Client: What is the target, and where does the binder sit?

Consultant: It is FlaF, a flagellar biosynthesis regulator from Novispirillum itersonii. The site is a helical surface with a hydrophobic middle and charged edges.

Client: The target sequence is: MTSWDDYKAEREGEALALVLAADAINAADETQNADRIKAAVEHNLQLWLAFKALSLSTHSVFPENTRENIIRLADFVSSECVLMLSGKPTDTLKTIAEINMQIAEGLLEALHKTEQKIQDGLTH

The starting 85-residue minibinder is: MRRTPREIFREAVRAAERFYERIRREFGFLDPGALKRALRFLLRVFIRFFRRDLRRARGSGDRERERELEEFIEVAEELLEELSR

Structure prediction before any mutation:
């Protein structure tokens, strides 16, 4: 078991978490069930607050650029989630779910690029 | 000892299943199709990465890397099809 393997598994788990949260939002939206929408939004809010906390820690696991993007998006997503939970219309649910999907892809892209550099760095 | 692409994807799916079950116990409303849909999305992302890498390998003449990437894509597409039923 290597530290790279652990790091990769953690980032892949984060990407999966984002996609599952987006799926829960989209599924709840299809039902138009207010309680299910609320639960999905609350879960996504907690997920993004956790990402923000990880990004702000002195021992951050994210590259600097990714960290800044996560913090900005966490502020936006959490603000929208709070507004939805206070009764604001839900026309931003698809936007929030799409942000999750795009960040999941971005995390995987960054991971893929780092892995390529590790393999290439041994041939210089 | 090198893992084959099929072994790599098998291990990744098992890890995703363990993660999903952990979230399902804590979260309580994820349906059985959620993991399947999430894996399909992630596989499409990986296939896009592999296809990009394959174009580079073909351009540079790296035949071993070309064969490896072709196998990754084949296994990933096979799994994606299975998850689409």
């Amino acid at each position: 078991m290597t530290s790279w393997d652990d790091y990769k598994a953690e980032r892949e788990g984060e990407a999966l978490a984002l996609v599952l949260a987006a799926d829960a939002i989209n599924a709840a939206d299809e039902t138009q069930n207010a309680d299910r929408i609320k639960a999905a939004v609350e879960h996504n809010l907690q997920l993004w607050l956790a990402f923000k906390a990880l990004s702000l820690s002195t021992h951050s696991v994210f590259p600097e650029n990714t960290r800044e993007n996560i913090i900005r998006l966490a502020d936006f997503v959490s603000s929208e989630c709070v507004l939805m939970l206070s009764g604001k219309p839900t026309d931003t649910l698809k936007t929030i779910a799409e942000i999750n999907m795009q960040i999941a892809e971005g995390l995987l892209e960054a991971l893929h690029k780092t892995e390529q550099k590790i393999q290439d760095g041994l041939t210089h | 000892m090198r893992r084959t692409p099929r072994e790599i994807f098998r291990e990744a799916v098992r890890a995703a299943e363990r993660f999903y079950e952990r979230i399902r116990r804590e979260f309580g409303f994820l349906d059985p199709g959620a993991l399947k849909r999430a894996l399909r999305f992630l596989l499409r992302v990986f296939i896009r990465f592999f296809r990009r890498d394959l174009r580079r390998a073909r351009g540079s003449g790296d035949r071993e890397r070309e064969r490896e990437l072709e196998e990754f894509i084949e296994v990933a597409e096979e799994l994606l099809e299975e998850l689409s039923r």

Consultant: All structures and outcomes here are computed predictions, not measurements. Each variant is compared with the baseline, the best design so far, and mutations always refer to the binder.

Client: What does L42->W do? This leucine in helix 2 rests on target L16.

Consultant: The modelled interface deteriorates sharply, and no reliable complex emerges. Tryptophan may be too bulky here.

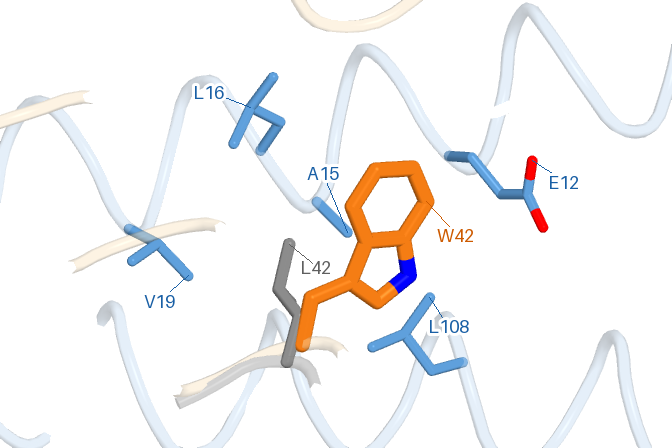
L42->W near target L16, V19 and L108, with the old side chain gray, the new one orange and target residues blue. Each close-up shows one of several predicted models, with close polar atoms joined by dashes; the description keeps to bonds found in a majority of the models.

Client: And L35->N, F49->W and R65->K together? L35 grazes target L20, F49 lies against target L108, E109 and H112, and R65 brushes target Q116.

Consultant: This variant ranks far lower. Its placement is uncertain, and no single mutation can be blamed.

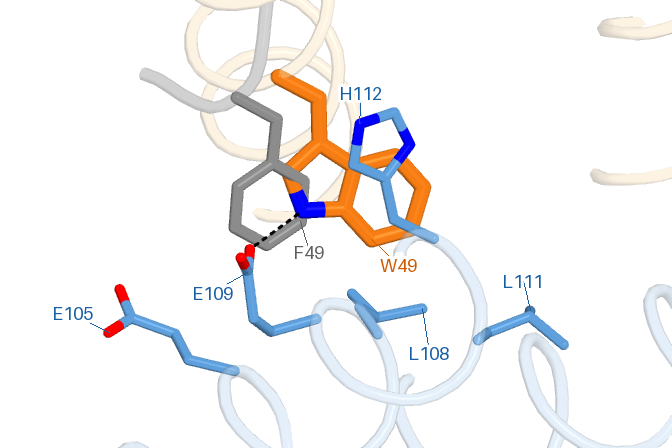
F49->W beside target L108, E109 and H112.

Client: What about A38->F, where helix 2 meets target V19 and L20?

Consultant: It is predicted to bind much worse, with no dependable arrangement. Alanine probably allows a close approach that a ring obstructs.

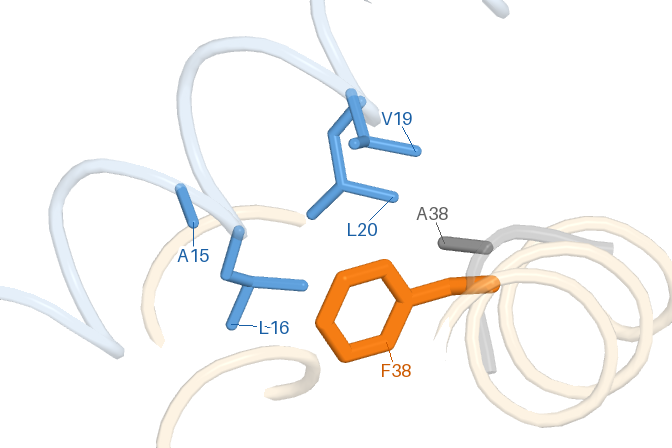
A38->F beside target L16, V19 and L20.

Client: Suppose we combine Y20->L, F46->Y and R52->N. Binder Y20 contacts target L20, F46 contacts target L108, and R52 forms a salt bridge with target E109.

Consultant: Predicted affinity is far lower, and the binder finds no convincing position. Losing the salt bridge could matter, but the three effects cannot be separated here.

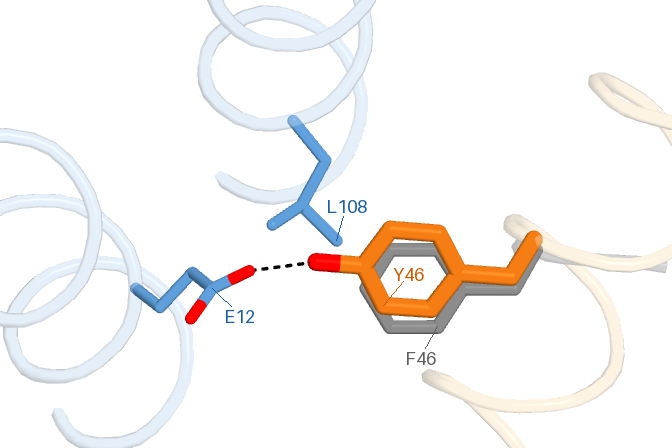
F46->Y with target E12 and L108.

Client: How does D53->Q fare? The aspartate in helix 2 hydrogen-bonds to target H112.

Consultant: It is predicted to be strongly deleterious, leaving the complex poorly defined. Glutamine can hydrogen-bond too, so aspartate's charge or shorter reach may matter.

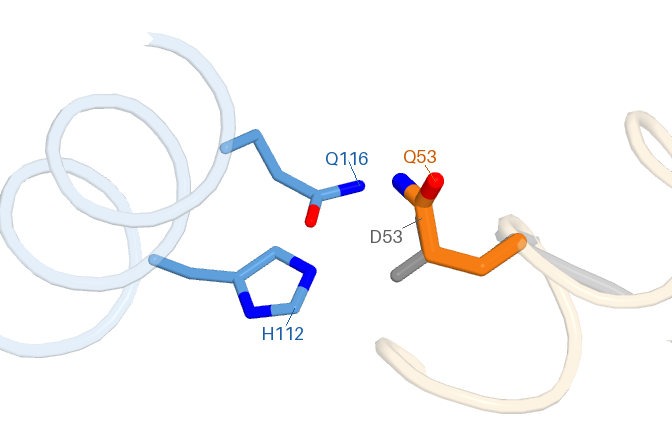
D53->Q laid onto the baseline's pose, near target H112 and Q116.

Client: And F46->Y alone, at the helix 2 contact with target L108?

Consultant: The modelled interface improves, making this the baseline. Tyrosine keeps that contact, leans on target E12 and hydrogen-bonds to it, so its hydroxyl likely supplies the gain. The earlier triple probably suffered from its other mutations or their combination.

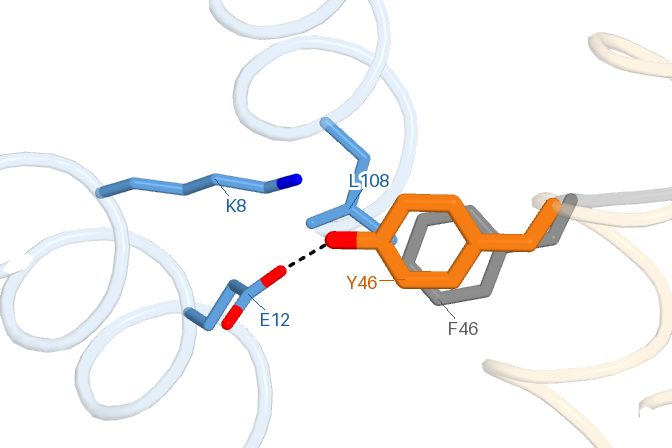
F46->Y with target K8, E12 and L108.

Client: What if D53->K replaces the hydrogen-bond partner of target H112?

Consultant: That is predicted to bind worse. Lysine still hydrogen-bonds to the histidine and also lies against it, so contact alone seems insufficient. Both replacements suggest a preference for a short acidic side chain.

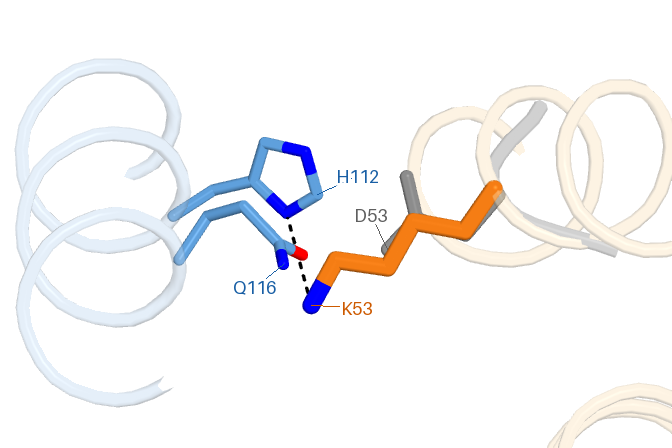
D53->K near target H112 and Q116.

Client: In helix 1, F19 covers target L16, A17 and L20. What does F19->M do?

Consultant: Predicted affinity is higher, and the mutation joins the baseline. Methionine settles against target G13 and L16. Its flexible chain may fit the shallow surface at the glycine better than a rigid ring.

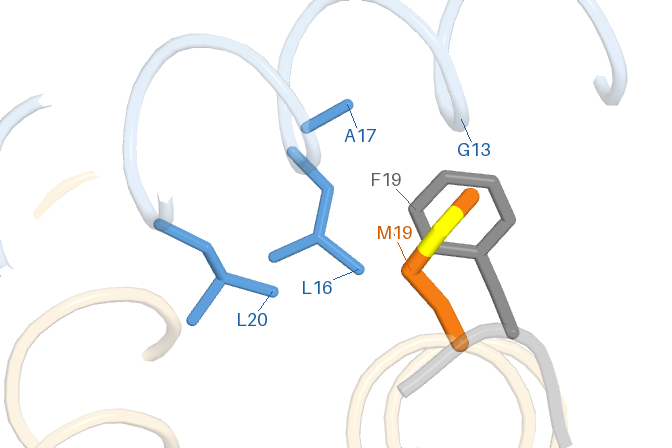
F19->M with target G13, L16, A17 and L20.

Client: How about F49->L, where the helix 2 ring touches target L108, E109 and H112?

Consultant: It is predicted to be neutral, so the baseline stays. Leucine retains E109 and H112, while binder L42 picks up target L108, perhaps compensating for the missing ring.

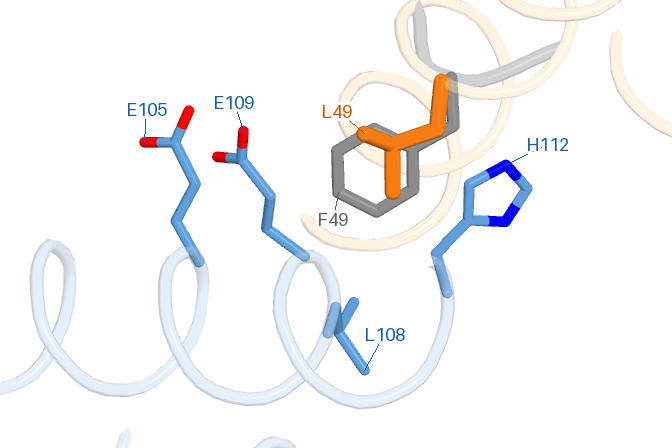
F49->L with target L108, E109 and H112.

Client: What happens with R48->Y? This helix 2 arginine pairs with target E105.

Consultant: The variant ranks far lower. Tyrosine makes no lasting target contact, and the lost charge pair is the likely cost. A new salt bridge from binder R3 to target D5 does not make up for it.

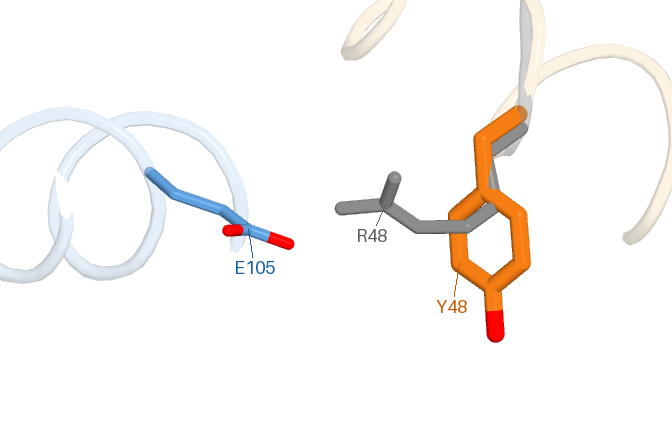
R48->Y beside target E105.

Client: And L42->F, at the leucine resting on target L16?

Consultant: Predicted affinity is about the same, and the mutation is not kept. The ring reaches target A15, L16, V19 and L108, but binder A38 loses target L20 and binder Y46 loses target L108. Those changes may cancel. There seems to be room for phenylalanine, though not tryptophan.

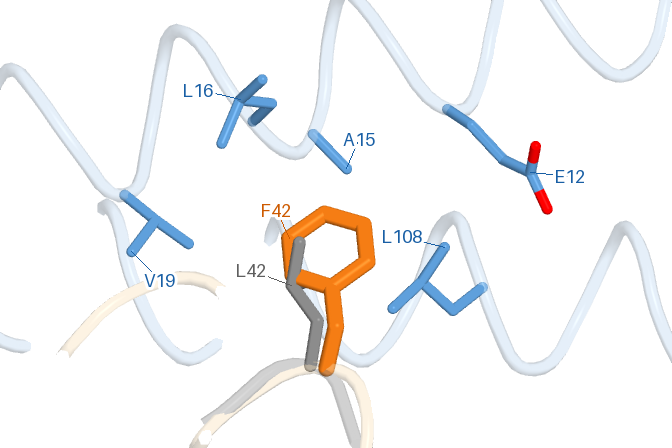
L42->F among target A15, L16, V19 and L108.

Client: L35 in helix 2 only skims target L20. What about L35->K?

Consultant: The modelled interface deteriorates greatly. Lysine has no stable target partner, and binder A38 loses target V19. Salt bridges appear from binder R3 and R22 to target D5 and E10, yet leucine may be needed to support the hydrophobic packing.

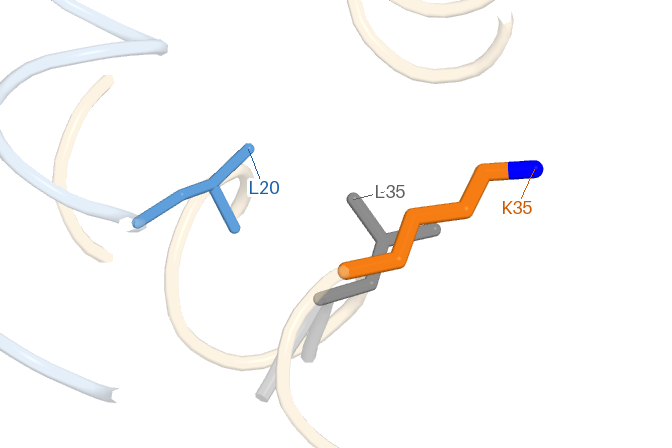
L35->K near target L20.

Client: Consider Y20->F, L42->M and F49->L together. Binder Y20 now just grazes target L20, L42 meets target L16, and F49 meets target L108, E109 and H112.

Consultant: This variant is predicted to bind better, and all three enter the baseline. F20 sits against target L20, M42 spans target L16 and L108, and L49 holds target E109 and H112. Binder R3 also pairs with target D5. Since F49->L alone is neutral, better hydrophobic fit at 20 or 42 is plausible, but neither is isolated.

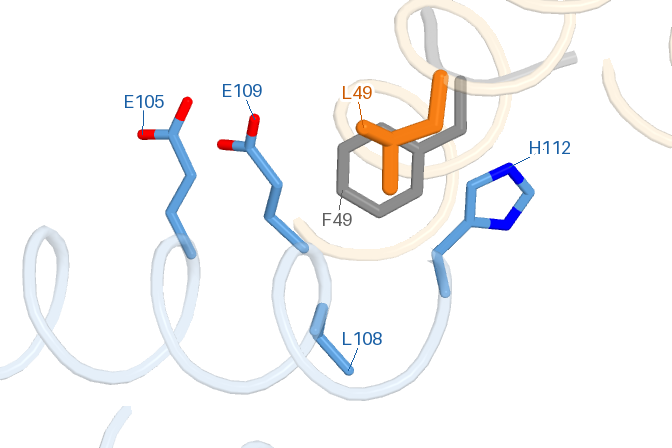
F49->L with target E105, L108, E109 and H112.

Client: What does F72->K do? This helix 3 residue has no consistent target contact.

Consultant: It ranks lower. Lysine only brushes target Q119, and binder I23 gains target H43. These contacts don't explain the decline; phenylalanine may support the binder's own fold.

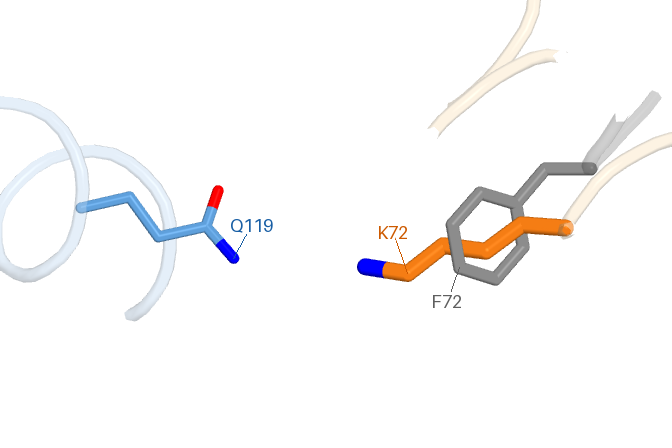
F72->K near target Q119.

Client: And F41->K, where helix 2 presses on target V19 and M101?

Consultant: Predicted affinity drops steeply. Lysine touches the same two residues, but probably pays for placing a charge on a hydrophobic patch.

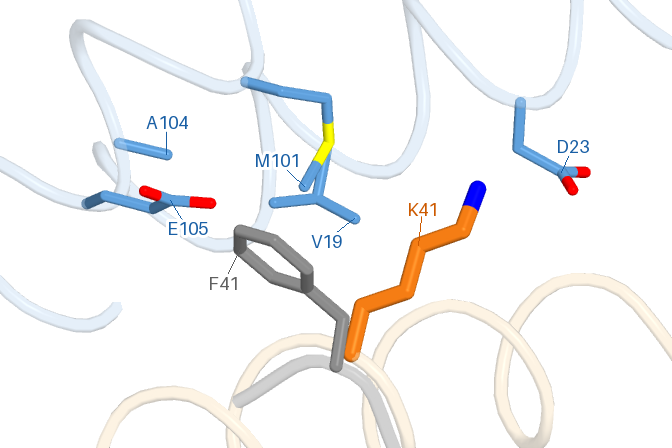
F41->K with target V19, M101 and E105.

Client: How does A16->V fare? This helix 1 alanine lightly touches target L16.

Consultant: It is predicted to be highly deleterious. Valine makes fuller contact with that leucine, and binder I23 gains target A17, so the contacts offer no explanation. A branched side chain might crowd the fit or weaken the helix.

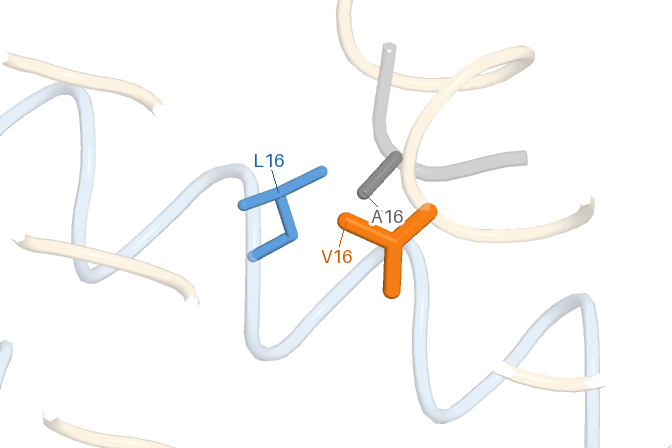
A16->V beside target L16.

Client: What about F20->W, A34->K and F41->L? F20 rests on target L20, A34 skims target L20 and D23, and F41 covers target V19 and M101.

Consultant: Together they are predicted to bind far worse, with no trustworthy placement. Crowding or lost aromatic packing could contribute, but the cause is unresolved.

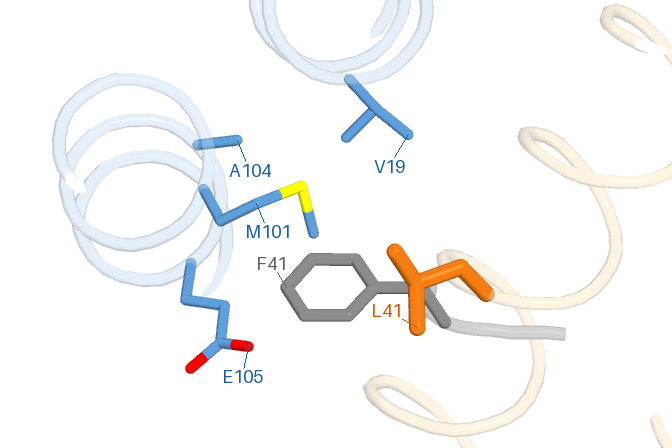
F41->L with target V19, M101 and A104.

Client: F29, in the loop between helices 1 and 2, contacts target A24, A39 and A40. What does F29->Y do?

Consultant: It ranks about level, leaving the baseline unchanged. Tyrosine lies against target R36 instead, apparently an even trade.

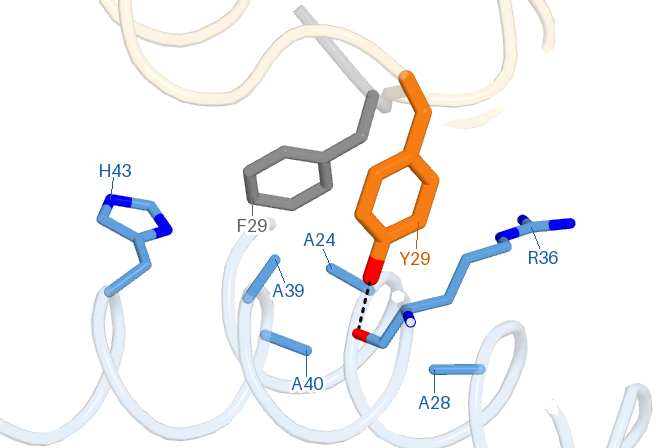
F29->Y near target A24, R36, A39 and A40.

Client: And L49->H, at the contact with target E109 and H112?

Consultant: The modelled interface is essentially no better or worse, so leucine stays. Histidine touches target L108 and H112 and hydrogen-bonds to E109. Binder F50 and D53 lose packing against H112, and the R3 salt bridge disappears, which may offset the gains.

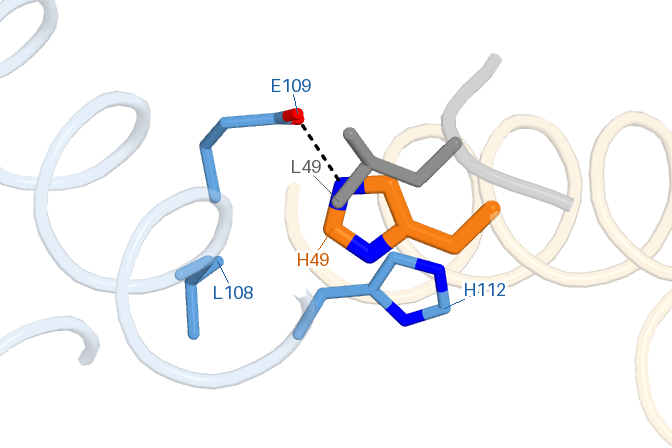
L49->H with target L108, E109 and H112.

Client: Which design is best overall?

Consultant: The one carrying F19->M, Y20->F, L42->M, F46->Y and F49->L. It ranks far above the start, with a confidently predicted interface.

Its sequence is: MRRTPREIFREAVRAAERMFERIRREFGFLDPGALKRALRFMLRVYIRLFRRDLRRARGSGDRERERELEEFIEVAEELLEELSR

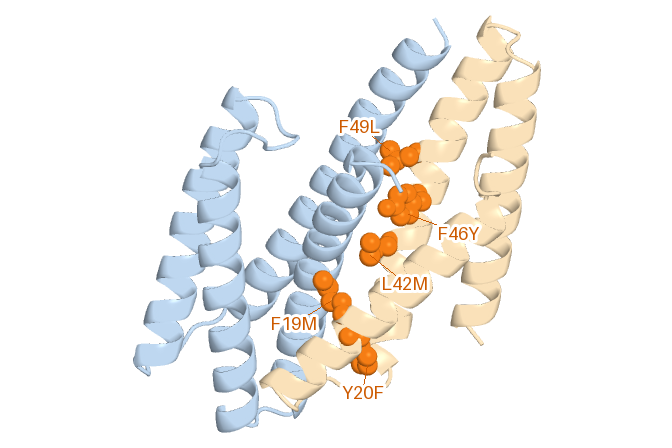
The final complex, with the target pale blue, the binder pale orange and side chains that differ from the start as orange spheres.

Client: So what does this target want from a binder?

Consultant: The predictions favor hydrophobic side chains of the appropriate size over target L16, V19, L20, M101 and L108. On the binder, that means flexible M19, small A16 and A38, and nonpolar L35 and F41, with F20, M42 and V45 completing the patch.

Around it, they favor matched polar partners: binder Y46 for target E12, R48 for E105 and D53 for H112. Binder R37 and R52 also pair with target D23 and E109, though neither is tested alone. Position 49 accepts phenylalanine, leucine or histidine, and 29 accepts phenylalanine or tyrosine.

They disfavor tryptophan at 42, extra bulk at 16 or 38, lysine at 35, 41 or 72, and giving up the native charge at 48 or 53. Added contacts alone do not reliably raise predicted affinity.